# Nanobody substitutions against the Shedu protein SduA

The target is the Shedu protein SduA C-terminal domain-containing protein from Cryptosporangium aurantiacum, possibly one domain of it.

Target sequence: MEQADGTVKLAGSAGQVHNLLYVVTAQTLQWRNRIKELEDLINSPQVREHDLQLFFEQNPDFLFGDAYESAYPQIVLQRELEGPLIPDFALKPTNTNALCDLLEIKLPKVKLIRESPNRVRLSSAIMEACAQLREYRDYFEDAERRKAVQREYGLQFFRPRMIVLIGQRRGHSSMGMRKAETDVPSLSIVTYDDILERAKARLRRR

Starting nanobody, numbered sequentially like the target: QVQLQESGGGLVQPGGSLRLSCAASGTDISTNTMGWYRQAPGKERELVASIYPSGLTTYAESVEGRFTISRDNVKNTLYLQMNSLKPEDTAMYYCRDTDSESWGQGTQVTVSS

Predicted starting complex, target first:
């Protein structure tokens, strides 16, 4: 009998099959437990960005989806006259092209948009993320800076995109979400309920 | 049939320390997010500290650096070490599984000169 969620060697004695079944069961329980912990963090009135940073450093596969295979937390982008830039994560894509992107964490309770009956506007949190993306893109326009980062971290950057993990899709209108997702090129919006749904779908082997 | 029993409260002077305990039965605290809550007279209950299955901890801003949540998974017991206590820490303290609907009787902490 072969497990659908991975490569499992089923040849050999009953003890080997028994051990493989325990490993698969333990991995499924661990993933379910990690999902529950993230749910609890998202709902905590006291969660800070640092707490979510630590969680995703220990559980980076929540961030990958189909696009990424590795996460590099807190890389230091040195600047001569100003303090360094420190993105929350650099993400290495699954393809061999290896041009990395960036991810910034914002809190689950932060709104993406402000709505009134007559107007939909981007929130200040999204505008801050736009400014951060501009700073990172300006940084990597300099070839010597790109070379230095490649030497130090083994990571390649050129006009990186940025994922912003922010807020909850529920509680925003379809118009509001469309505006947030499309108003800023190269900024990708991912919400915490999207992350949770993606993680739960993996538990169902989707 | 989750049962939580708080103990260790008392009267202390400002700057003093207390260690609260919460003995749990009917649940495995190592697999659940556990929290300490407090309720001062005339106020709503507030979350003070949480410990997550991974061992991650979170704290209310008002107690960060002074309080430490911990657990003993063998004894199935949750702890709150409270240092540098202030009069505003005076409250009834409760432990709780975040999914639980019930509260215990709590343990009183009073900080007064």

None of these binders has been made or tested; all structures and binding effects are predictions.

## Variant 1

Problem: The binder's Thr33, in CDR1, rests against target Asp40 and hydrogen-bonds to it. Can Thr33 to Val be regarded as beneficial for engaging the target?

Solution: No, it is predicted to be highly detrimental, and no reliable complex emerges. Valine has threonine's shape without its hydroxyl, so the hydrogen bond probably matters. The working design, which changes only when a variant improves on it, remains the starting sequence.

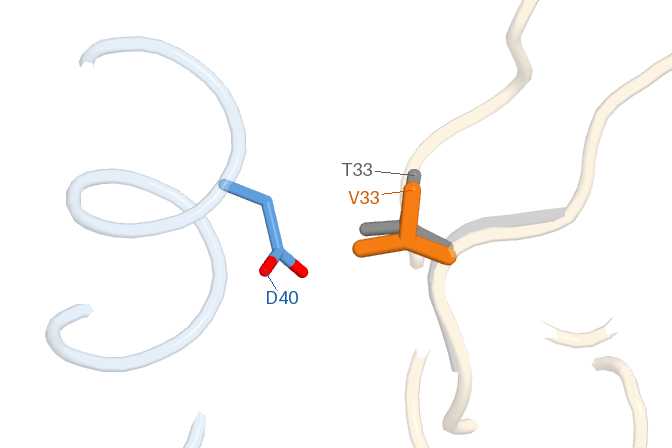
Thr33 to Val overlaid on the earlier pose near Asp40, with the old side chain gray, the new one orange and target residues blue. The close-ups each come from a single predicted structure, whose polar contacts are dashed; some don't hold up in repeat predictions, and the text doesn't count them.

## Variant 2

Problem: In CDR2, Tyr52 lies against target Glu37, Asp40 and Leu41, Pro53 meets Glu37, and Tyr59 grazes Gln46. What do Tyr52 to Leu, Pro53 to His and Tyr59 to Ser do to binding?

Solution: They greatly weaken predicted binding, leaving the binder's position uncertain. Losing Tyr52's broad ring against the target helix is a plausible cause, though the substitutions cannot be judged separately.

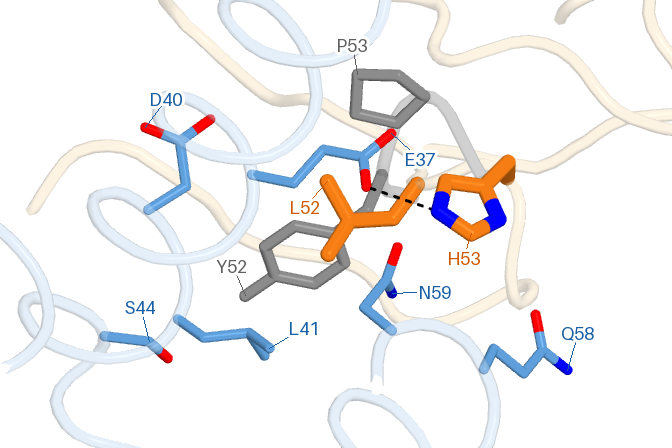
Tyr52 to Leu and Pro53 to His near target Glu37, Asp40 and Leu41.

## Variant 3

Problem: Pro53 contacts target Glu37, Leu56 contacts Leu41, and Thr57 brushes Asp51. Say we introduce Pro53 to Lys, Leu56 to Tyr and Thr57 to Arg. Gain, loss, or no real change?

Solution: A large predicted loss, with no dependable binding arrangement. Positive charges near acidic residues do not suffice here, and tyrosine may be too bulky beside target Leu41.

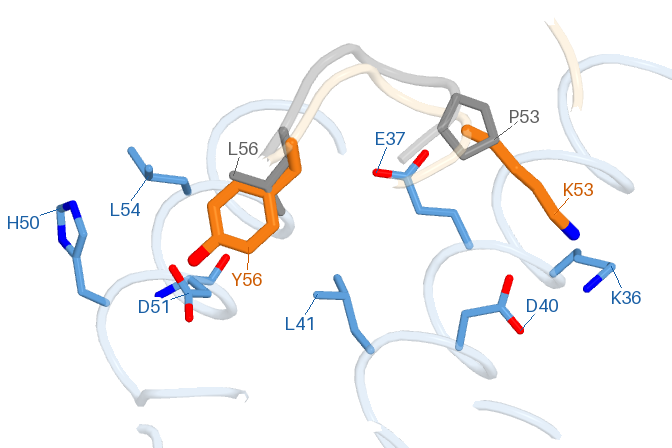
Leu56 to Tyr and Pro53 to Lys, overlaid near target Glu37, Leu41 and Asp51.

## Variant 4

Problem: Ser54 hydrogen-bonds to target Glu37 through both backbone and side chain. Leu56 touches Leu41, and CDR3's Thr98 skims Lys36 and Asp40. Are Ser54 to Thr, Leu56 to Met and Thr98 to Tyr beneficial?

Solution: No, they are predicted to be very harmful, and the complex is unresolved. Threonine keeps a hydroxyl, but its methyl could crowd the loop; either other substitution could also be responsible.

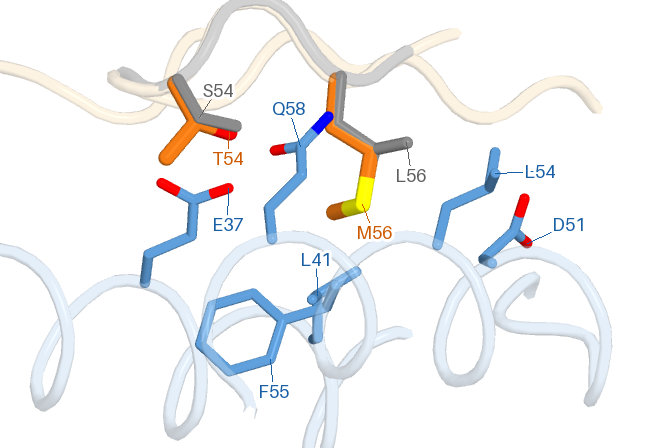
Leu56 to Met and Ser54 to Thr, overlaid near target Glu37, Leu41 and Phe55.

## Variant 5

Problem: Thr33 bonds to target Asp40, while Pro53 touches Glu37 and Ser54 bonds to it. What do Thr33 to Ala, Pro53 to Gly and Ser54 to Asn do to binding?

Solution: Predicted binding falls sharply, and no trustworthy fit is found. Two hydroxyls disappear and glycine may loosen the loop, any of which could contribute.

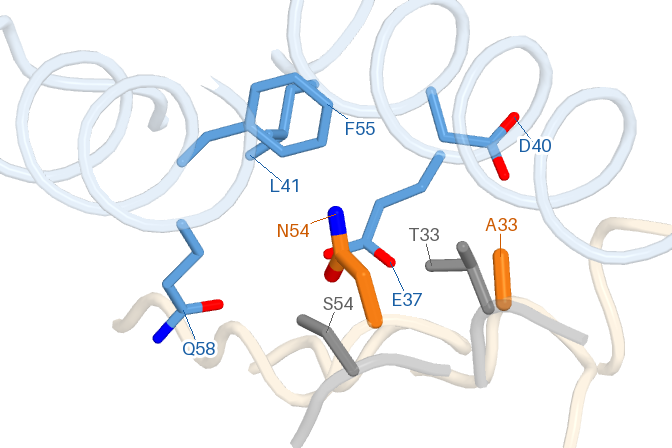
Ser54 to Asn and Thr33 to Ala, overlaid near target Glu37 and Asp40.

## Variant 6

Problem: Leu56 sits against target Leu41. Say we engineer Leu56 to Ile into the binder. Gain, loss, or no real change?

Solution: A large predicted gain. Ile56 keeps target Leu41 and also reaches Asp51, Leu54 and Phe55. Elsewhere, the binder's Tyr52 gains a hydrogen bond to Ser44, and its Thr58 settles against Gln46. Branching closer to the backbone apparently suits this largely hydrophobic patch and helps seat CDR2. Ile56 joins the working design.

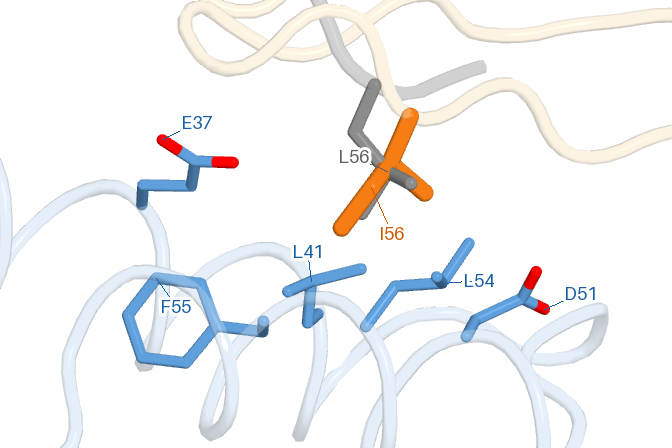
Leu56 to Ile among target Leu41, Asp51, Leu54 and Phe55.

## Variant 7

Problem: Ser54 still forms backbone and side-chain hydrogen bonds with target Glu37. Can Ser54 to Asn alone be regarded as beneficial?

Solution: No, it is predicted to be severely detrimental, with no credible placement on the target. Asparagine can donate hydrogen bonds, but its longer side chain probably cannot reproduce serine's geometry.

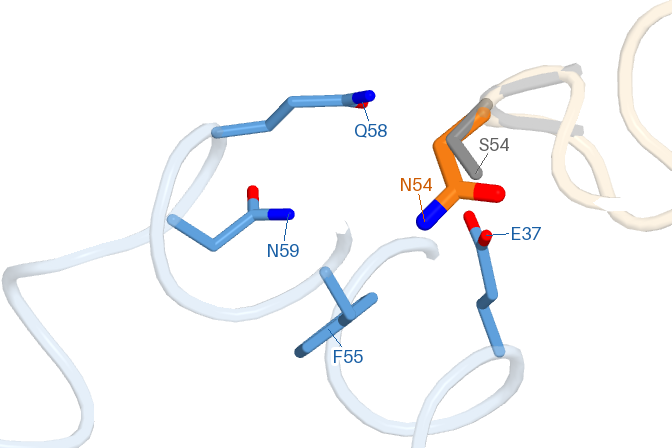
Ser54 to Asn, overlaid near target Glu37, Phe55 and Gln58.

## Variant 8

Problem: Tyr59 makes only glancing contact with target Gln46. What does Tyr59 to Asn do to binding?

Solution: It weakens predicted binding greatly. Asn59 still grazes Gln46, but the binder's Ile56 loses contact with target Leu41. Position 59 may support CDR2 indirectly, since its own contacts do not explain the drop.

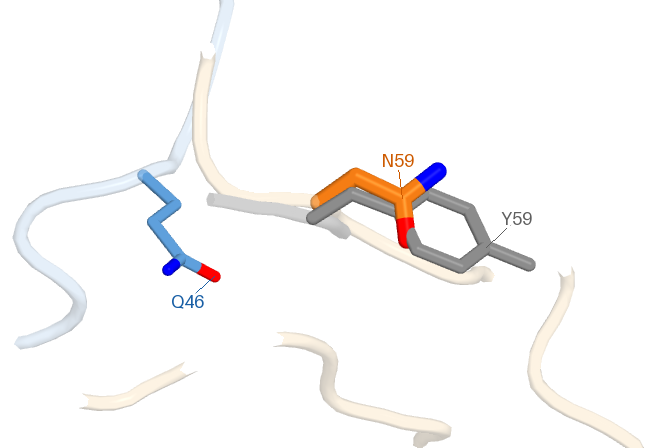
Tyr59 to Asn beside target Gln46.

## Variant 9

Problem: Ser54 offers target Glu37 both its backbone and its hydroxyl. Say we make Ser54 to Gly. Gain, loss, or no real change?

Solution: A heavy predicted loss, without a well-defined complex. Glycine cannot crowd anything, but it lacks the hydroxyl and adds flexibility. Taken with asparagine, this suggests the site needs both small size and a side-chain donor.

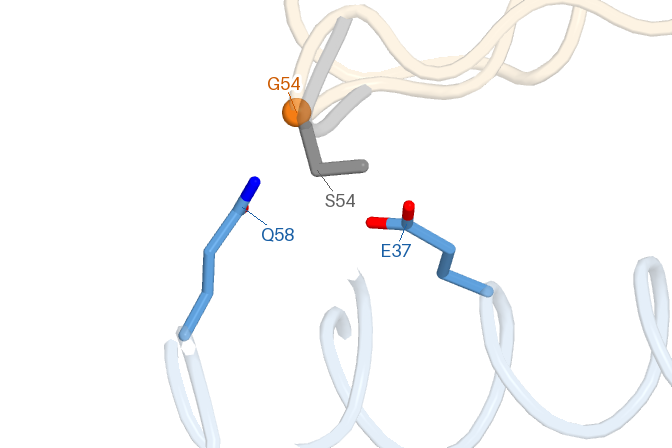
Ser54 to Gly, overlaid near target Glu37 and Gln58.

## Variant 10

Problem: Tyr52 covers target Glu37, Asp40 and Leu41 and bonds to Ser44. Ser54 bonds to Glu37, and Tyr59 skims Gln46. Are Tyr52 to Arg, Ser54 to Asp and Tyr59 to Arg beneficial?

Solution: No, predicted binding is far worse, and the binder finds no settled position. Aspartate may repel Glu37, and Tyr52's ring is gone, but neither effect is isolated.

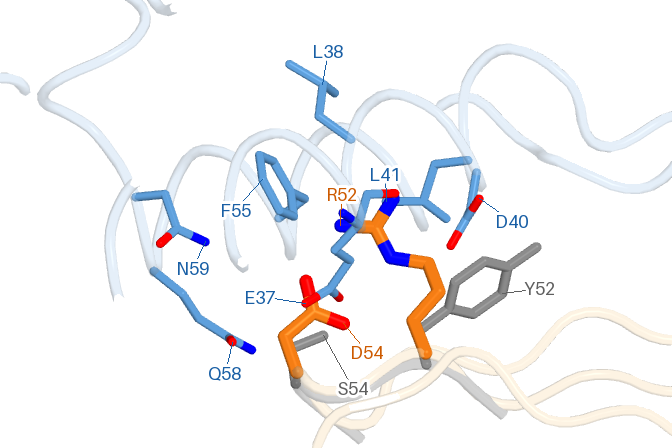
Tyr52 to Arg and Ser54 to Asp, overlaid near target Glu37, Asp40 and Leu41.

## Variant 11

Problem: Thr58 rests against Gln46 in a target loop. What does Thr58 to Ile do to binding?

Solution: It weakens modelled binding substantially. Ile58 touches target Val47 and Asp51 as well as Gln46, but the binder loses Leu47's backbone hydrogen bond to Gln46 and Tyr52's bond to Ser44. The larger side chain probably nudges the loop away, trading well-aligned bonds for extra contact.

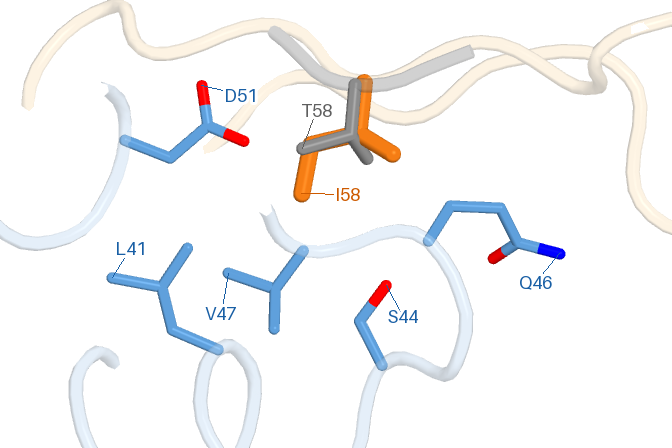
Thr58 to Ile near target Ser44, Gln46, Val47 and Asp51.

## Variant 12

Problem: Pro53 and Ser54 engage target Glu37, while Ile56 nestles among Leu41, Asp51, Leu54 and Phe55. Say we introduce Pro53 to Tyr, Ser54 to Thr and Ile56 to Phe. Gain, loss, or no real change?

Solution: A large predicted loss, with the docking left in doubt. Every substitution adds bulk, which may collectively overfill a close-fitting surface.

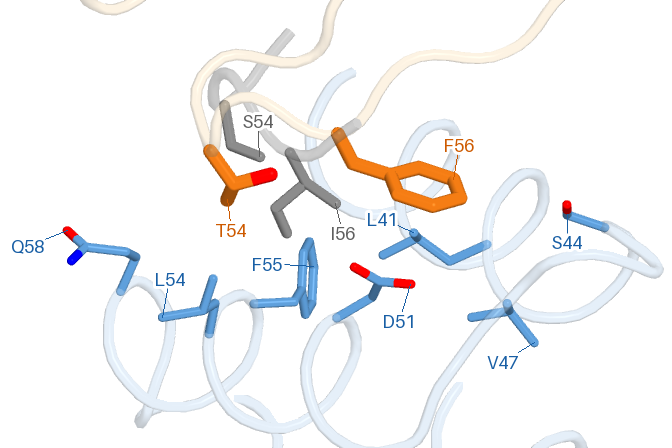
Ile56 to Phe and Ser54 to Thr near target Leu41, Leu54 and Phe55.

## Variant 13

Problem: Pro53 touches target Glu37, and Tyr59 grazes Gln46. Asp99 forms a salt bridge with Lys36 but lies near the like-charged Asp40. Are Pro53 to Leu, Tyr59 to Val and Asp99 to Glu beneficial?

Solution: No, together they are predicted to be inconsequential. Leu53 adds contact with target Asn33, Val59 still brushes Gln46, and Glu99 keeps the salt bridge while avoiding Asp40. Gains and losses may cancel, although position 59 evidently need not be aromatic in this combination. None is carried forward.

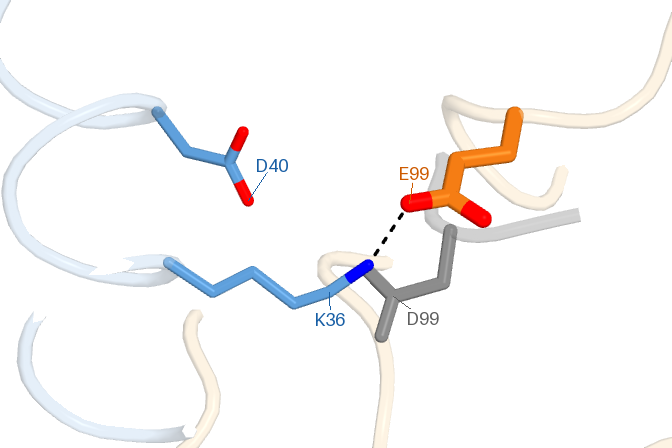
Asp99 to Glu near target Lys36 and Asp40.

## Variant 14

Problem: Thr31 has no steady target contact, Pro53 touches Glu37, and Thr98 just reaches Asp40. What do Thr31 to Ile, Pro53 to Leu and Thr98 to Asn do to binding?

Solution: They strengthen predicted binding. Ile31 grazes target Asn33 and Lys36, Leu53 spreads over Asn33, Arg34 and Glu37, and Asn98 hydrogen-bonds to Asp40. Wider coverage of the helix and the new bond plausibly help, though no single substitution can take the credit. All three enter the working design.

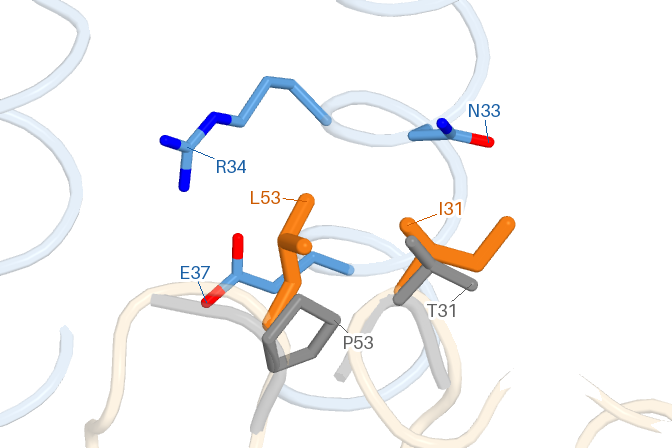
Pro53 to Leu and Thr31 to Ile near target Asn33, Arg34 and Glu37.

## Variant 15

Problem: Leu53 covers target Asn33, Arg34 and Glu37; Ile56 meets Leu41, Asp51, Leu54 and Phe55; Tyr59 skims Gln46. Say we make Leu53 to Thr, Ile56 to Arg and Tyr59 to Ser. Gain, loss, or no real change?

Solution: A steep predicted loss, with no convincing complex. Arginine's charge may be costly in the hydrophobic patch despite nearby Asp51, and the other substitutions remove nonpolar surface.

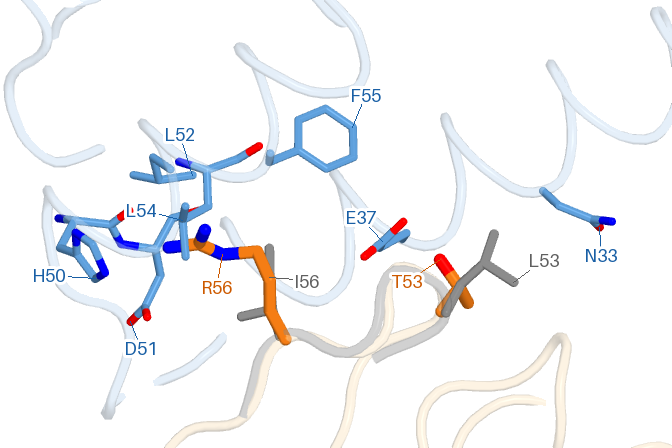
Ile56 to Arg and Leu53 to Thr, overlaid near target Glu37, Asp51, Leu54 and Phe55.

## Variant 16

Problem: In the working design, Asn32 hydrogen-bonds to target Lys36. Can Asn32 to Trp be regarded as beneficial?

Solution: No, it is predicted to be highly detrimental, and the binding mode becomes uncertain. Tryptophan lacks asparagine's carbonyl for accepting a bond from lysine, and its bulk may disturb CDR1.

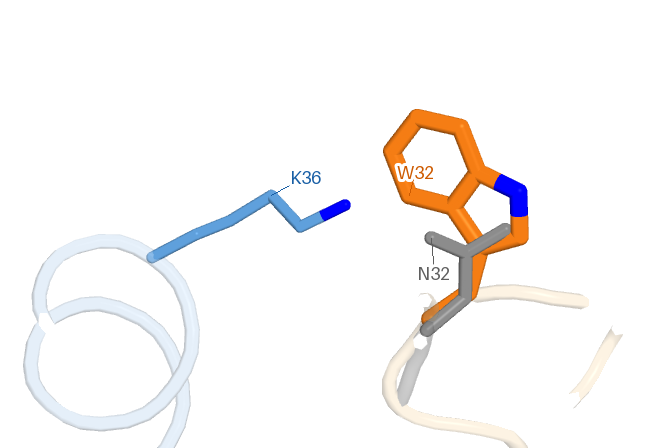
Asn32 to Trp, overlaid beside target Lys36.

## Variant 17

Problem: Thr58 contacts target Gln46, Asn98 bonds to Asp40, and Asp99 lies against Lys36 in a salt bridge. What do Thr58 to Ile, Asn98 to Gln and Asp99 to Thr do to binding?

Solution: They greatly weaken predicted binding, and no stable placement emerges. Ile58 is already unfavorable alone, so the cost of lengthening residue 98 or removing residue 99's charge remains unknown.

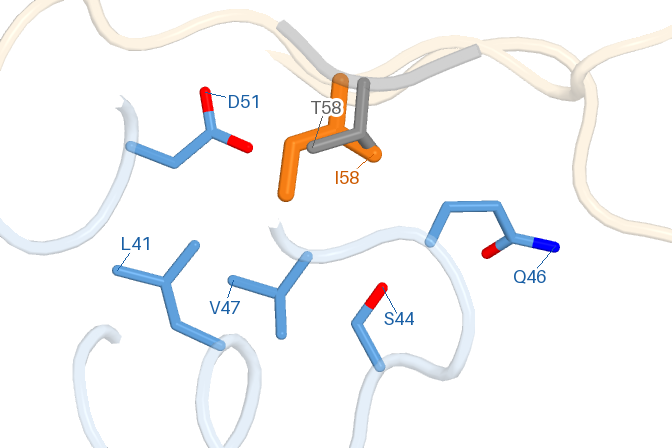
Thr58 to Ile near target Ser44, Gln46, Val47 and Asp51.

## What this target wants from a binder

The best design is variant 14, carrying Thr31 to Ile, Pro53 to Leu, Leu56 to Ile and Thr98 to Asn. Its interface is confidently modelled, and its predicted binding is far better than the starting nanobody's.

Final sequence: QVQLQESGGGLVQPGGSLRLSCAASGTDISINTMGWYRQAPGKERELVASIYLSGITTYAESVEGRFTISRDNVKNTLYLQMNSLKPEDTAMYYCRDNDSESWGQGTQVTVSS

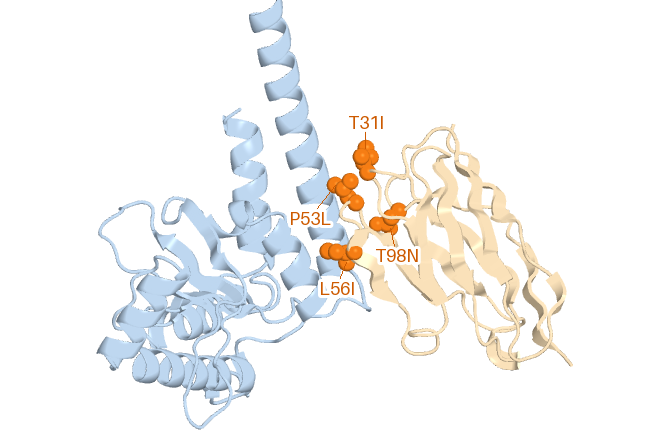
The final complex, with the target pale blue, the binder pale orange and side chains that differ from the start as orange spheres.

Along the target helix bearing Lys36, Glu37 and Asp40, the predictions favor compact polar partners: Asn32 for Lys36, Ser54 for Glu37 and Thr33 for Asp40. The final binder also pairs Asn98 with Asp40 and an acidic residue 99 with Lys36, though neither is examined alone.

For packing, they favor isoleucine at binder position 56, against target Leu41, Leu54 and Phe55. Tyr52 spans the helix and bonds to Ser44, while Leu53 extends coverage as part of a favorable combination. At the target's loop, the binder's Thr58 and framework Leu47 hold Gln46, and framework Glu64 forms a salt bridge with Arg48.

The predictions argue against removing the hydroxyl at binder position 33 or 54, enlarging residues 32, 54 or 58, and placing asparagine at 59. Aromatic or charged residues at 56 also fare poorly, though only in combinations. Added contact appears most useful when it preserves the existing hydrogen bonds.